The surface covered by this antibody was a compact patch of the head-tail adaptor protein from Deinococcus: one face of a helix, the short loop leading into it, and parts of neighbouring strands. It mixed oily side chains with charged and polar ones, so a binder had to offer both grease and complementary charge. Proteins of this family help join the head of a tailed phage to its tail. No binding was measured for anything described here: the structures and the outcomes alike were computed.

Target, head-tail adaptor protein (possibly one domain of it): MTSVATVIDLVPGAVGVLGEPTAPSWAPREGTLPCASFPISRQGLERAQLLKVTATREVFLNPIPLNPSTTRLNVDGTTYAVKDSREWPQVTVVLAEEVN

Starting design, heavy and light variable domains: VH: EVKLHQSGAELVNPGASVKISCKAPGYSDEIYFIEWVKQRPGHGLEWIGEINNQDGETNYNEKFKDKATFTADTSSNTAYMQLSSLTSDDSAVYYCAKDSKKYWGQGTTVTVSS VL: DIELTQSPSSMYASLGERVTITCKASQDVDGFLNWFQQKPGKSPKTLIYHADKLQDGVPSRFSGSGSGQDYSLIISSLEFEDMGIYYCLQSDNDPLTFGGGTKLELK

Computed backbone of the complex, before any changes:
């Protein structure tokens, strides 16, 4: 693994002083994780098609639970949406698309 | 329906090269793989390899790595397969197919003269 | 390489009959299996992708099923236009490999 990733979580908005809801925000976790990032493979593209999502990258991490609806990854300075996360015994495989 | 358009039939001499084109309809910024397939009577269907249209990344069947070379022109949404050092064993119909759904081209017949 | 064994290699069937063609892979292909039809002198036409998904423009009398190593193509009620050769194709593992085909003829 020759790249590093930062996990970015969608954090629910805090309740204001008067009890009103505030907007959620994206917040990076502390620290970095080793990863490997590749252009999407044929199998990765097939899986994206079946899930009806778009993806351009596959990112391999040490096993970690990620929730696509609440998680992004910054890999070597580029932020990606997590479109799918699949856990295997030794690796988590992420289908990712660049967030612009 | 999505249909791929391949270049026309080729009649060529032994030892020559031929370059087959495969144009996918639609938008030029779509990411997909083009699969290349050889069909001959008595040998069934054989996968030659694939190319990713966006980055030009190729993956060859080991059997064909010294025979076929893939390229792509992303701006025209066209993939190419060059077959080199042609012999009679290379006489076949060659197909391209797009995506996991395998939208097929019409085929290109290559005939290597004796 | 993953071998795909189709059964039967050829068959005769009557109009309106239910037809089942099978494809057995030498190892688990995790649903990465396509079915396509080819008529003489014509290009292949994909019927089913990823084991059981119907391709755009394909009649609903075609369906696919299976998982692991064992897959089936089903034509619920055979029509005259369904004559031809049917192939399976696995895309789980390189190299991609094809079944030997099943020739379907009118009885």
């Amino acid at each position: 693994m020759t790249s590093v990733a930062t996990v970015i979580d969608l954090v629910p908005g805090a309740v204001g002083v008067l009890g009103e809801p505030t907007a959620p925000s994206w917040a990076p976790r502390e620290g970095t994780l080793p990863c490997a990032s590749f252009p999407i493979s044929r199998q990765g593209l097939e899986r994206a098609q079946l899930l009806k999502v778009t993806a351009t990258r596959e990112v391999f991490l040490n096993p970690i639970p990620l929730n696509p609806s609440t998680t992004r990854l910054n890999v070597d300075g580029t932020t990606y949406a997590v479109k799918d996360s699949r856990e295997w015994p030794q690796v988590t495989v992420v289908l990712a698309e660049e967030v612009n | 329906e999505v249909k791929l358009h391949q270049s026309g039939a080729e009649l060529v001499n032994p030892g020559a090269s031929v370059k087959i084109s495969c144009k996918a309809p639609g938008y030029s910024d779509e990411i997909y793989f083009i699969e290349w397939v050889k069909q001959r009577p008595g040998h069934g269907l054989e996968w030659i390899g694939e190319i990713n249209n966006q980055d030009g990344e190729t993956n060859y069947n080991e059997k064909f790595k010294d025979k076929a070379t893939f390229t792509a022109d992303t701006s025209s949404n066209t993939a190419y397969m060059q077959l080199s050092s042609l012999t009679s064993d290379d006489s076949a119909v060659y197909y391209c197919a797009k995506d996991s759904k395998k939208y097929w081209g019409q085929g290109t017949t290559v005939t290597v003269s004796s | 390489d993953i071998e795909l064994t189709q059964s039967p290699s050829s068959m005769y069937a009557s109009l309106g009959e239910r037809v089942t063609i099978t494809c057995k892979a030498s190892q688990d292909v995790d649903g990465f299996l396509n079915w396509f039809q080819q008529k003489p002198g014509k290009s292949p036409k994909t019927l089913i992708y990823h084991a059981d998904k119907l391709q755009d423009g394909v009649p609903s009398r075609f369906s696919g099923s299976g998982s692991g190593q064992d897959y089936s193509l089903i034509i619920s009620s055979l029509e005259f236009e369904d004559m031809g050769i049917y192939y399976c194709l696995q895309s789980d593992n390189d190299p991609l490999t094809f079944g030997g085909g099943t020739k379907l003829e009118l009885k």

Residues are numbered sequentially along each chain, not by an antibody scheme. On the target, the patch comprised Pro39, Ile40 and Ser41 before the helix, Arg42, Gln43, Leu45, Glu46, Gln49 and Leu50 on it, and Thr56 on a strand. In the starting model, heavy Phe33 lay against the target's Ser41, Arg42 and Leu45, while heavy Ile31 rested on Thr56. Heavy Glu35, heavy Glu50 and light Asp94 each formed a salt bridge with the target's Arg42. Heavy Ser100 and heavy Lys102 addressed Gln49 and Glu46, and light Phe32, His50 and Lys53 covered Glu46 and Leu50. This design was the first incumbent.

The first round made one replacement in the third heavy loop, heavy p.Lys101Phe. It was predicted to bind more weakly, and the incumbent stayed. Lys101 had only grazed the target's Gln49, and the new phenylalanine could not be placed with any confidence. The replacement exchanged a long, positively charged side chain for an uncharged aromatic one, but so slight an original contact does not explain the loss.

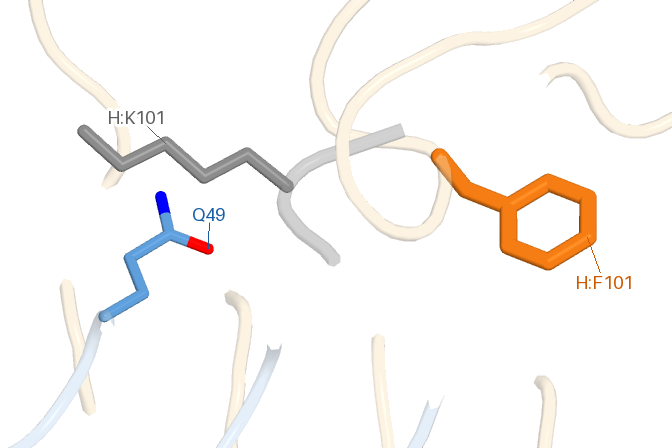
Heavy p.Lys101Phe laid onto the earlier design's pose, with the old side chain in gray, the new one in orange and the target's Gln49 in blue. Here and below, any dashes link polar atoms that lie close in one sampled model; the description keeps to bonds found in a majority of the models.

Next came heavy p.Asp55Asn, in the second heavy loop. This variant was predicted to bind better than the incumbent, and Asn55 was carried forward. Both side chains made the same light contact with the target's Pro39, so the contacts do not account for the gain. What certainly changed was charge: asparagine is close to aspartate in size but neutral, which may suit a spot where the target offered this residue no positive partner.

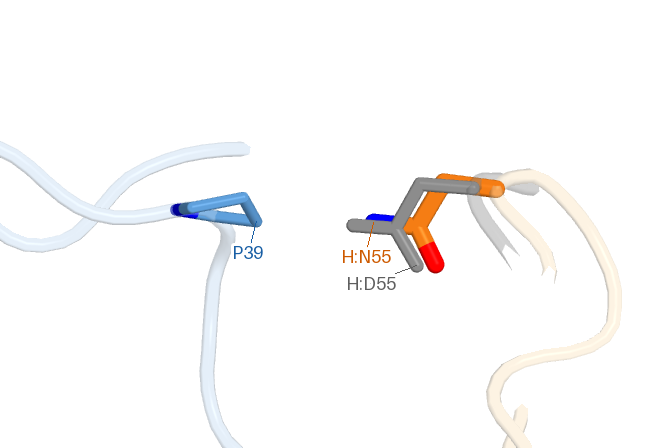
Heavy p.Asp55Asn beside the target's Pro39.

The following round paired heavy p.Ile31Phe/light p.His50Tyr. The pair was expected to be a weaker binder than the incumbent, and neither replacement was kept. Phe31 held the contact with the target's Thr56 and added one with Ile40. Light Tyr50 still lay on Leu50 but lost the hydrogen bond that His50 had made to Glu46, and the salt bridge between heavy Glu35 and the target's Arg42 also disappeared. The lost polar contacts probably outweighed the added grease, though the round cannot say which replacement was responsible.

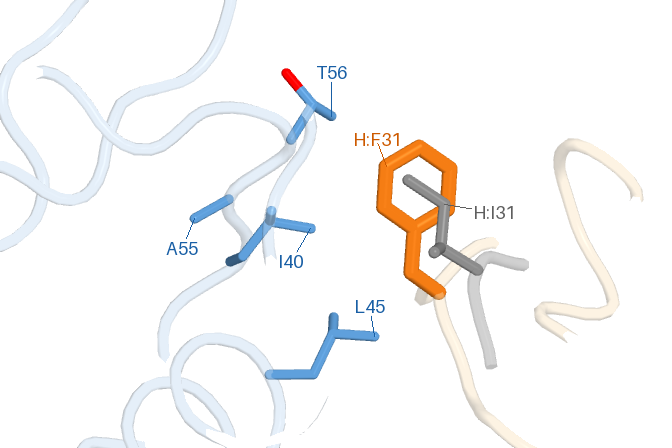
Heavy p.Ile31Phe near the target's Ile40, Leu45, Ala55 and Thr56.

Two residues facing the target's Arg42 were then changed together, heavy p.Phe33Leu/light p.Asp94Glu. The result was predicted to bind far worse, and the incumbent stood. Phe33 had covered Ser41, Arg42 and Leu45, and Asp94 had formed a salt bridge with Arg42; neither successor settled into a dependable position. Leucine is oily but smaller and not aromatic, while glutamate keeps the charge on a longer arm. The smaller hydrophobic surface may have hurt, but the blame remains shared.

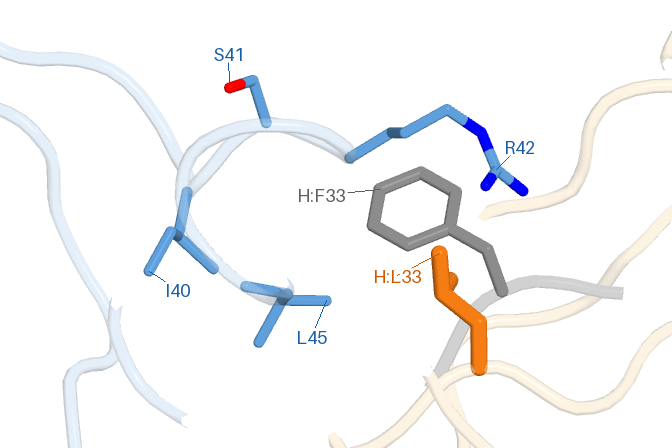
Heavy p.Phe33Leu near the target's Ile40, Ser41, Arg42 and Leu45.

In the third light loop, the next round tried light p.Ser91Gly/light p.Asp92Asn. Its predicted binding was about level with the incumbent's, which was therefore retained. Gly91 kept the hydrogen bond to the target's Arg42, as it could, because that bond came from the antibody's backbone. At position 92 the backbone hydrogen bond to Gln43 gave way to a passing contact. The near-tie suggests that little depended on the two original side chains, at least when both were changed together.

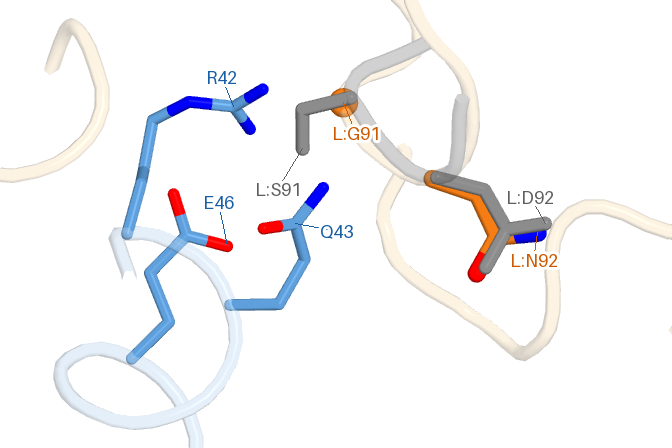
Light p.Ser91Gly/light p.Asp92Asn near the target's Arg42, Gln43 and Glu46.

Three replacements followed at once: heavy p.Tyr32Gln/heavy p.Phe33Thr/light p.Ser91Thr. This variant was predicted to bind much more weakly, and none of the three was adopted. Tyr32 had made only a light contact with the target's Leu45, whereas Phe33 had covered Ser41, Arg42 and Leu45, and light Ser91 had supplied its backbone hydrogen bond to Arg42. None of the new residues had a reliable modelled position. Threonine is far smaller and more polar than phenylalanine, so lost hydrophobic cover is a likely contributor, but the round did not isolate it.

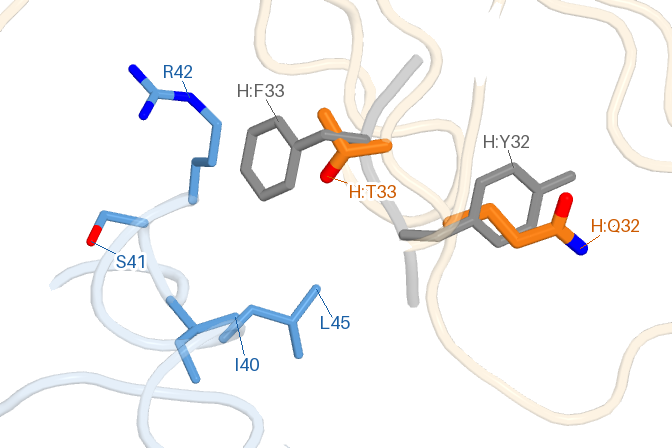
Heavy p.Tyr32Gln/heavy p.Phe33Thr laid onto the earlier design's pose, near the target's Ile40, Ser41, Arg42 and Leu45.

Another triple change was heavy p.Tyr32Leu/heavy p.Glu35Arg/light p.Tyr49Phe. It was expected to be a far weaker binder, and the incumbent was unchanged. Glu35 had formed a salt bridge with the target's Arg42, while heavy Tyr32 and light Tyr49 had made only slight contacts, with Leu45 and Leu50. Again no new side chain could be positioned with confidence. Arginine at position 35 replaced an attractive charge with one that should repel Arg42, which is a plausible cause, though not a proven one in a three-part change.

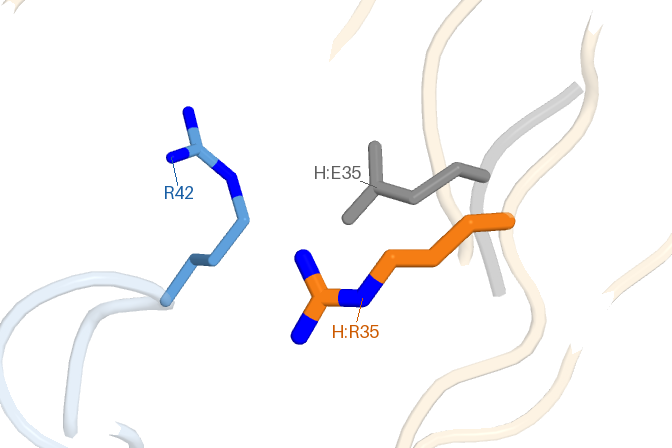
Heavy p.Glu35Arg laid onto the earlier design's pose, near the target's Arg42.

Position 33 changed again in heavy p.Phe33Met/light p.Asp92Asn/light p.Asp94Gln. The combination was predicted to bind far worse than the incumbent, which kept its place. The contacts at stake were Phe33 against Ser41, Arg42 and Leu45, the backbone hydrogen bond from light residue 92 to Gln43, and the salt bridge from light Asp94 to Arg42; the replacements had no trustworthy placement. Asn92 had already appeared in a pair that roughly matched the incumbent, so suspicion falls more on the lost aromatic ring, the lost negative charge, or both.

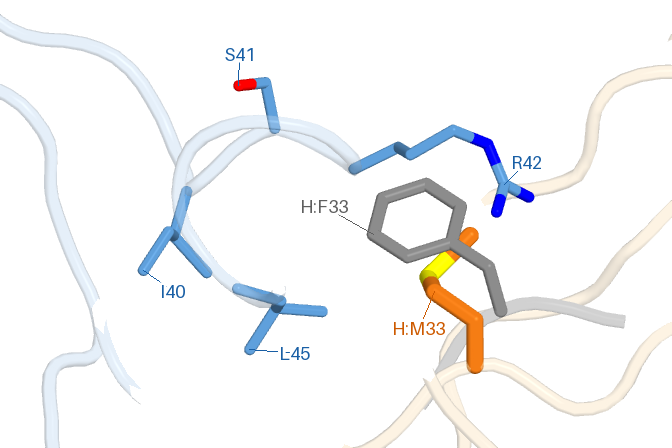
Heavy p.Phe33Met near the target's Ile40, Ser41, Arg42 and Leu45.

One hydroxyl group was removed and another added in heavy p.Tyr32Phe/light p.Phe32Tyr. The variant was predicted to bind about as well as the incumbent, and neither replacement was carried on. Heavy Phe32 kept the light contact with the target's Leu45. Light Tyr32 stayed against Glu46 but gave up its contact with Gln43. Both positions remained aromatic and nearly the same size, which probably explains why so little changed.

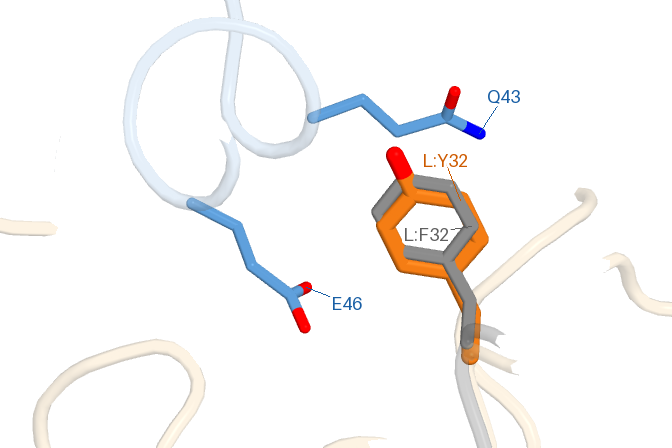
Light p.Phe32Tyr near the target's Gln43 and Glu46.

The next round combined heavy p.Lys102Arg/light p.Asp94Thr. It was predicted to bind more tightly, and both replacements entered the incumbent. Lys102 had lacked a steady partner in the incumbent's model; Arg102 formed a salt bridge with the target's Glu46, although it also sat near the like-charged Arg42. Heavy Ser100 gained a backbone hydrogen bond to Gln49. On the light chain, Thr94 gave up the salt bridge with Arg42 and kept only a glancing contact. The new ionic pair with Glu46 may have more than repaid that loss, but the two replacements were not tested apart.

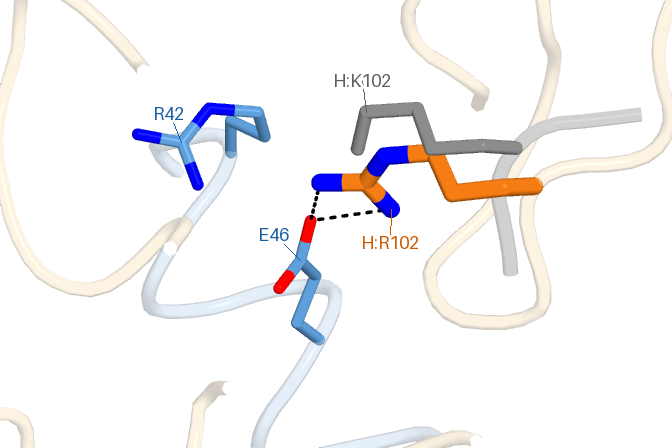
Heavy p.Lys102Arg near the target's Arg42 and Glu46.

Building on that design, the following round introduced heavy p.Ser100Phe/light p.Thr94Asp/light p.Leu96Val. The variant was expected to be a stronger binder, and all three replacements were carried forward. Ser100 had touched Glu46 and hydrogen-bonded to Gln49; Phe100 gave up those hydrogen bonds but spread over the target's Arg42, Leu45, Glu46 and Gln49. Asp94 restored the salt bridge with Arg42, and Val96 kept a slight contact there. There were costs: Arg102 lost its salt bridge with Glu46, and light Ser91 lost its backbone hydrogen bond to Arg42. The broader aromatic contact and the recovered charge pair probably compensated, in shares that cannot be separated.

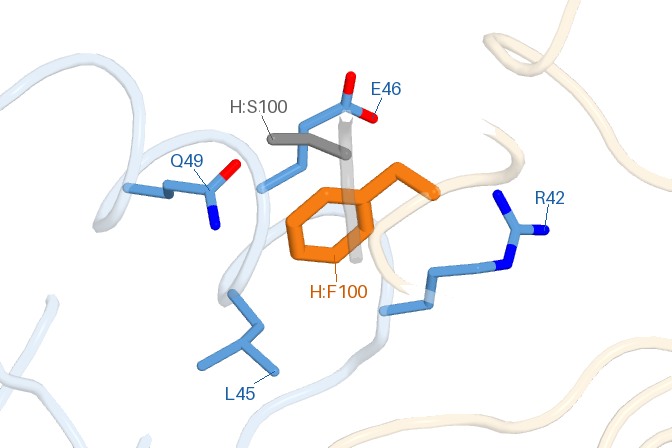
Heavy p.Ser100Phe near the target's Arg42, Leu45, Glu46 and Gln49.

Position 100 was changed back in heavy p.Ile31Val/heavy p.Phe100Ser/light p.Tyr49Ile. This variant was predicted to bind far worse, so the incumbent remained. Ser100 kept only Glu46, by contact and a hydrogen bond, where Phe100 had covered four target residues. Val31 merely brushed Ile40 and Leu45, whereas Ile31 had rested on Ile40 and Thr56, and light Ile49 lost the slight contact with Leu50. A new hydrogen bond from light Ser91 to Glu46 did not offset this. Lost hydrophobic cover is the likeliest reading, with no single replacement isolated.

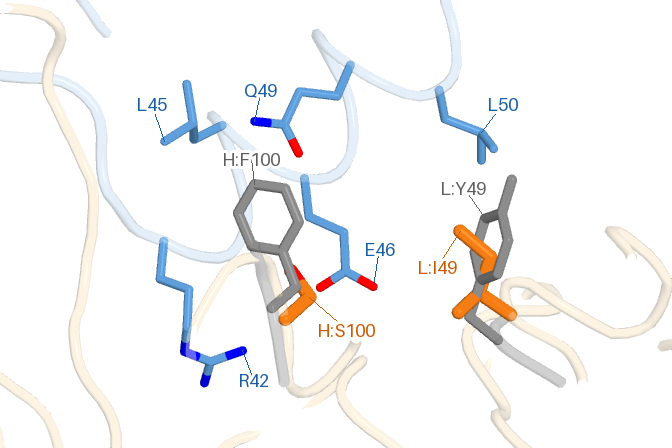
Heavy p.Phe100Ser/light p.Tyr49Ile near the target's Arg42, Leu45, Glu46, Gln49 and Leu50.

The first heavy loop was revisited with heavy p.Ile31Phe/heavy p.Phe33Val/light p.Tyr49Met. The outcome was predicted to be much weaker binding, and nothing was adopted. Ile31 had contacted the target's Ile40 and Thr56, Phe33 had covered Ser41, Arg42 and Leu45, and light Tyr49 had only skimmed Leu50. The model gave no dependable position for any replacement. Valine is much smaller than phenylalanine, so a poorly filled surface at position 33 is a reasonable suspicion, with the other two changes still in play.

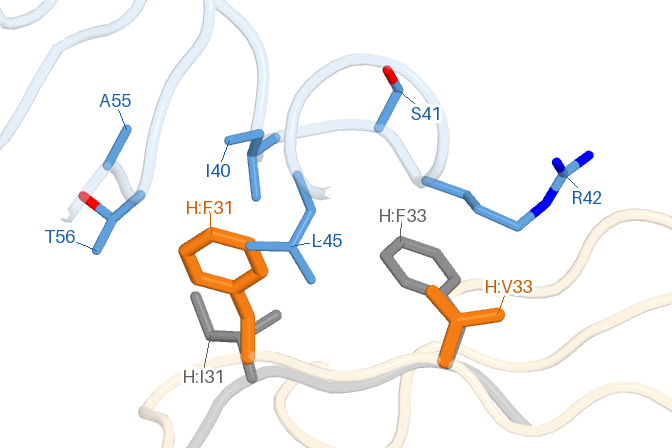
Heavy p.Ile31Phe/heavy p.Phe33Val laid onto the earlier design's pose, near the target's Ile40, Ser41, Arg42, Leu45, Ala55 and Thr56.

A single replacement in the second heavy loop, heavy p.Asn52Gln, came next. It was predicted to bind worse than the incumbent and was not kept. Asn52 had made a light contact with the target's Ile40; Gln52 made no steady contact, and neighbouring Ile31 lost its own hold on Ile40. Light Ser91 regained its backbone hydrogen bond to Arg42, evidently too little to compensate. Glutamine has the same polar group on a longer chain, so the extra length may have disturbed this edge.

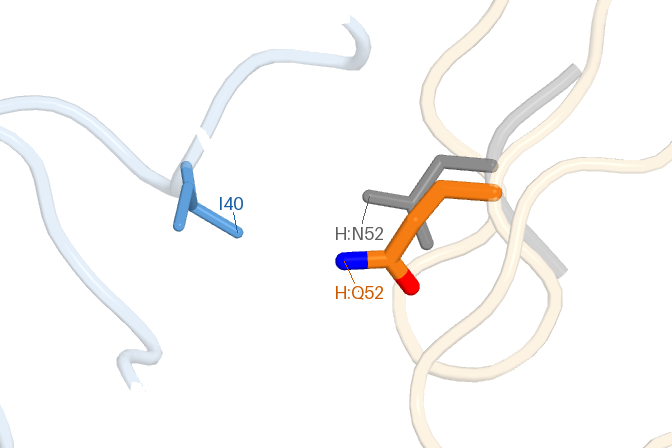
Heavy p.Asn52Gln near the target's Ile40.

Three earlier gains were then reversed together by heavy p.Asn55Asp/heavy p.Phe100Ser/light p.Val96Leu. The variant was predicted to bind far more weakly, and the incumbent was retained. Asp55 made the same faint contact with the target's Pro39 as Asn55. Ser100 again held only Glu46, while Leu96 contacted Arg42 more firmly than Val96 had. Light Ser91 and Asp92 even regained backbone hydrogen bonds to Arg42 and Gln43. Since those gains did not rescue the design, the lost reach of Phe100 is a probable contributor, though the reversal at position 55 may also have counted.

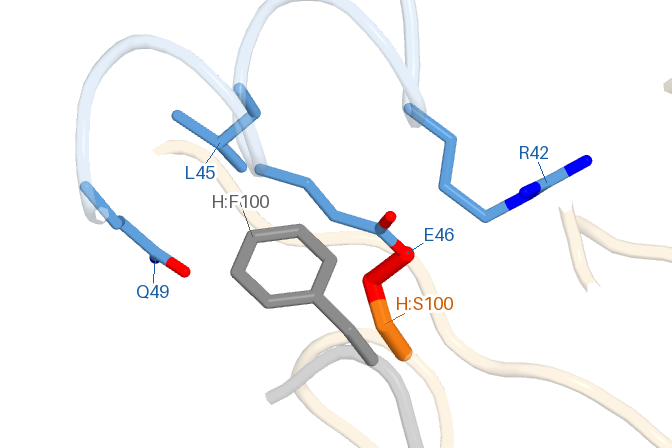
Heavy p.Phe100Ser near the target's Arg42, Leu45, Glu46 and Gln49.

The best design overall was therefore the one that introduced heavy Phe100. It differed from the start by heavy p.Asp55Asn/heavy p.Ser100Phe/heavy p.Lys102Arg/light p.Leu96Val, and was predicted to bind far better than the starting design. Its modelled interface carried moderate confidence.

Final design, heavy and light variable domains: VH: EVKLHQSGAELVNPGASVKISCKAPGYSDEIYFIEWVKQRPGHGLEWIGEINNQNGETNYNEKFKDKATFTADTSSNTAYMQLSSLTSDDSAVYYCAKDFKRYWGQGTTVTVSS VL: DIELTQSPSSMYASLGERVTITCKASQDVDGFLNWFQQKPGKSPKTLIYHADKLQDGVPSRFSGSGSGQDYSLIISSLEFEDMGIYYCLQSDNDPVTFGGGTKLELK

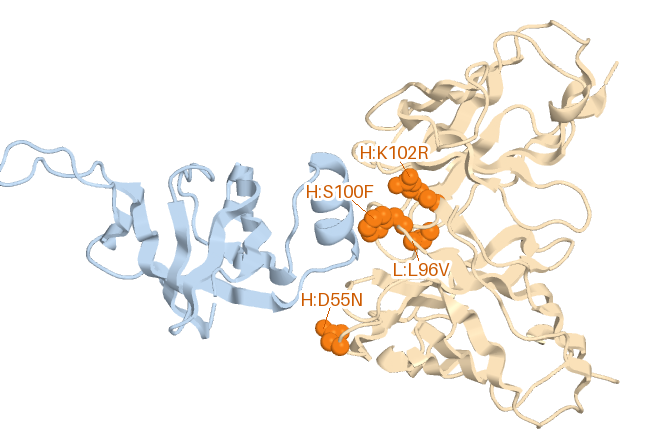
The whole final complex, with the target in pale blue, the binder in pale orange and the side chains that differ from the start as orange spheres.

The predictions favored a binder that surrounded the target's Arg42 with negative charge and covered the helix beside it with aromatic surface. Heavy Glu35 and Glu50 and light Asp94 supplied the charge in the final model. Arginine at heavy 35 appeared only in a failed combination, and Glu50 was never varied. Light 94 was less strict: threonine was tolerated in one improving pair, while glutamate and glutamine occurred only in poor combinations.

Heavy Phe33 looked like the position to protect. Leucine, threonine, methionine and valine each accompanied a large predicted loss, although always with other changes. Heavy 100 favored phenylalanine, which reached Arg42, Leu45, Glu46 and Gln49; both returns to serine were much worse, again in company. Heavy 31 seemed best left as isoleucine, since neither phenylalanine nor valine appeared in a successful variant.

At the edges, the clearest evidence came from single replacements: asparagine was favored over aspartate at heavy 55 and over glutamine at heavy 52, and lysine over phenylalanine at heavy 101. Arginine at heavy 102 arrived in an improving pair, and in the final model it hydrogen-bonded to Gln49. Aromatic residues served at heavy 32 and light 32, where exchanging tyrosine and phenylalanine made little difference. What the predictions advise against is shrinking the aromatic contacts at heavy 33 and 100, placing positive charge at heavy 35, and trading core contacts for a few extra hydrogen bonds at the rim.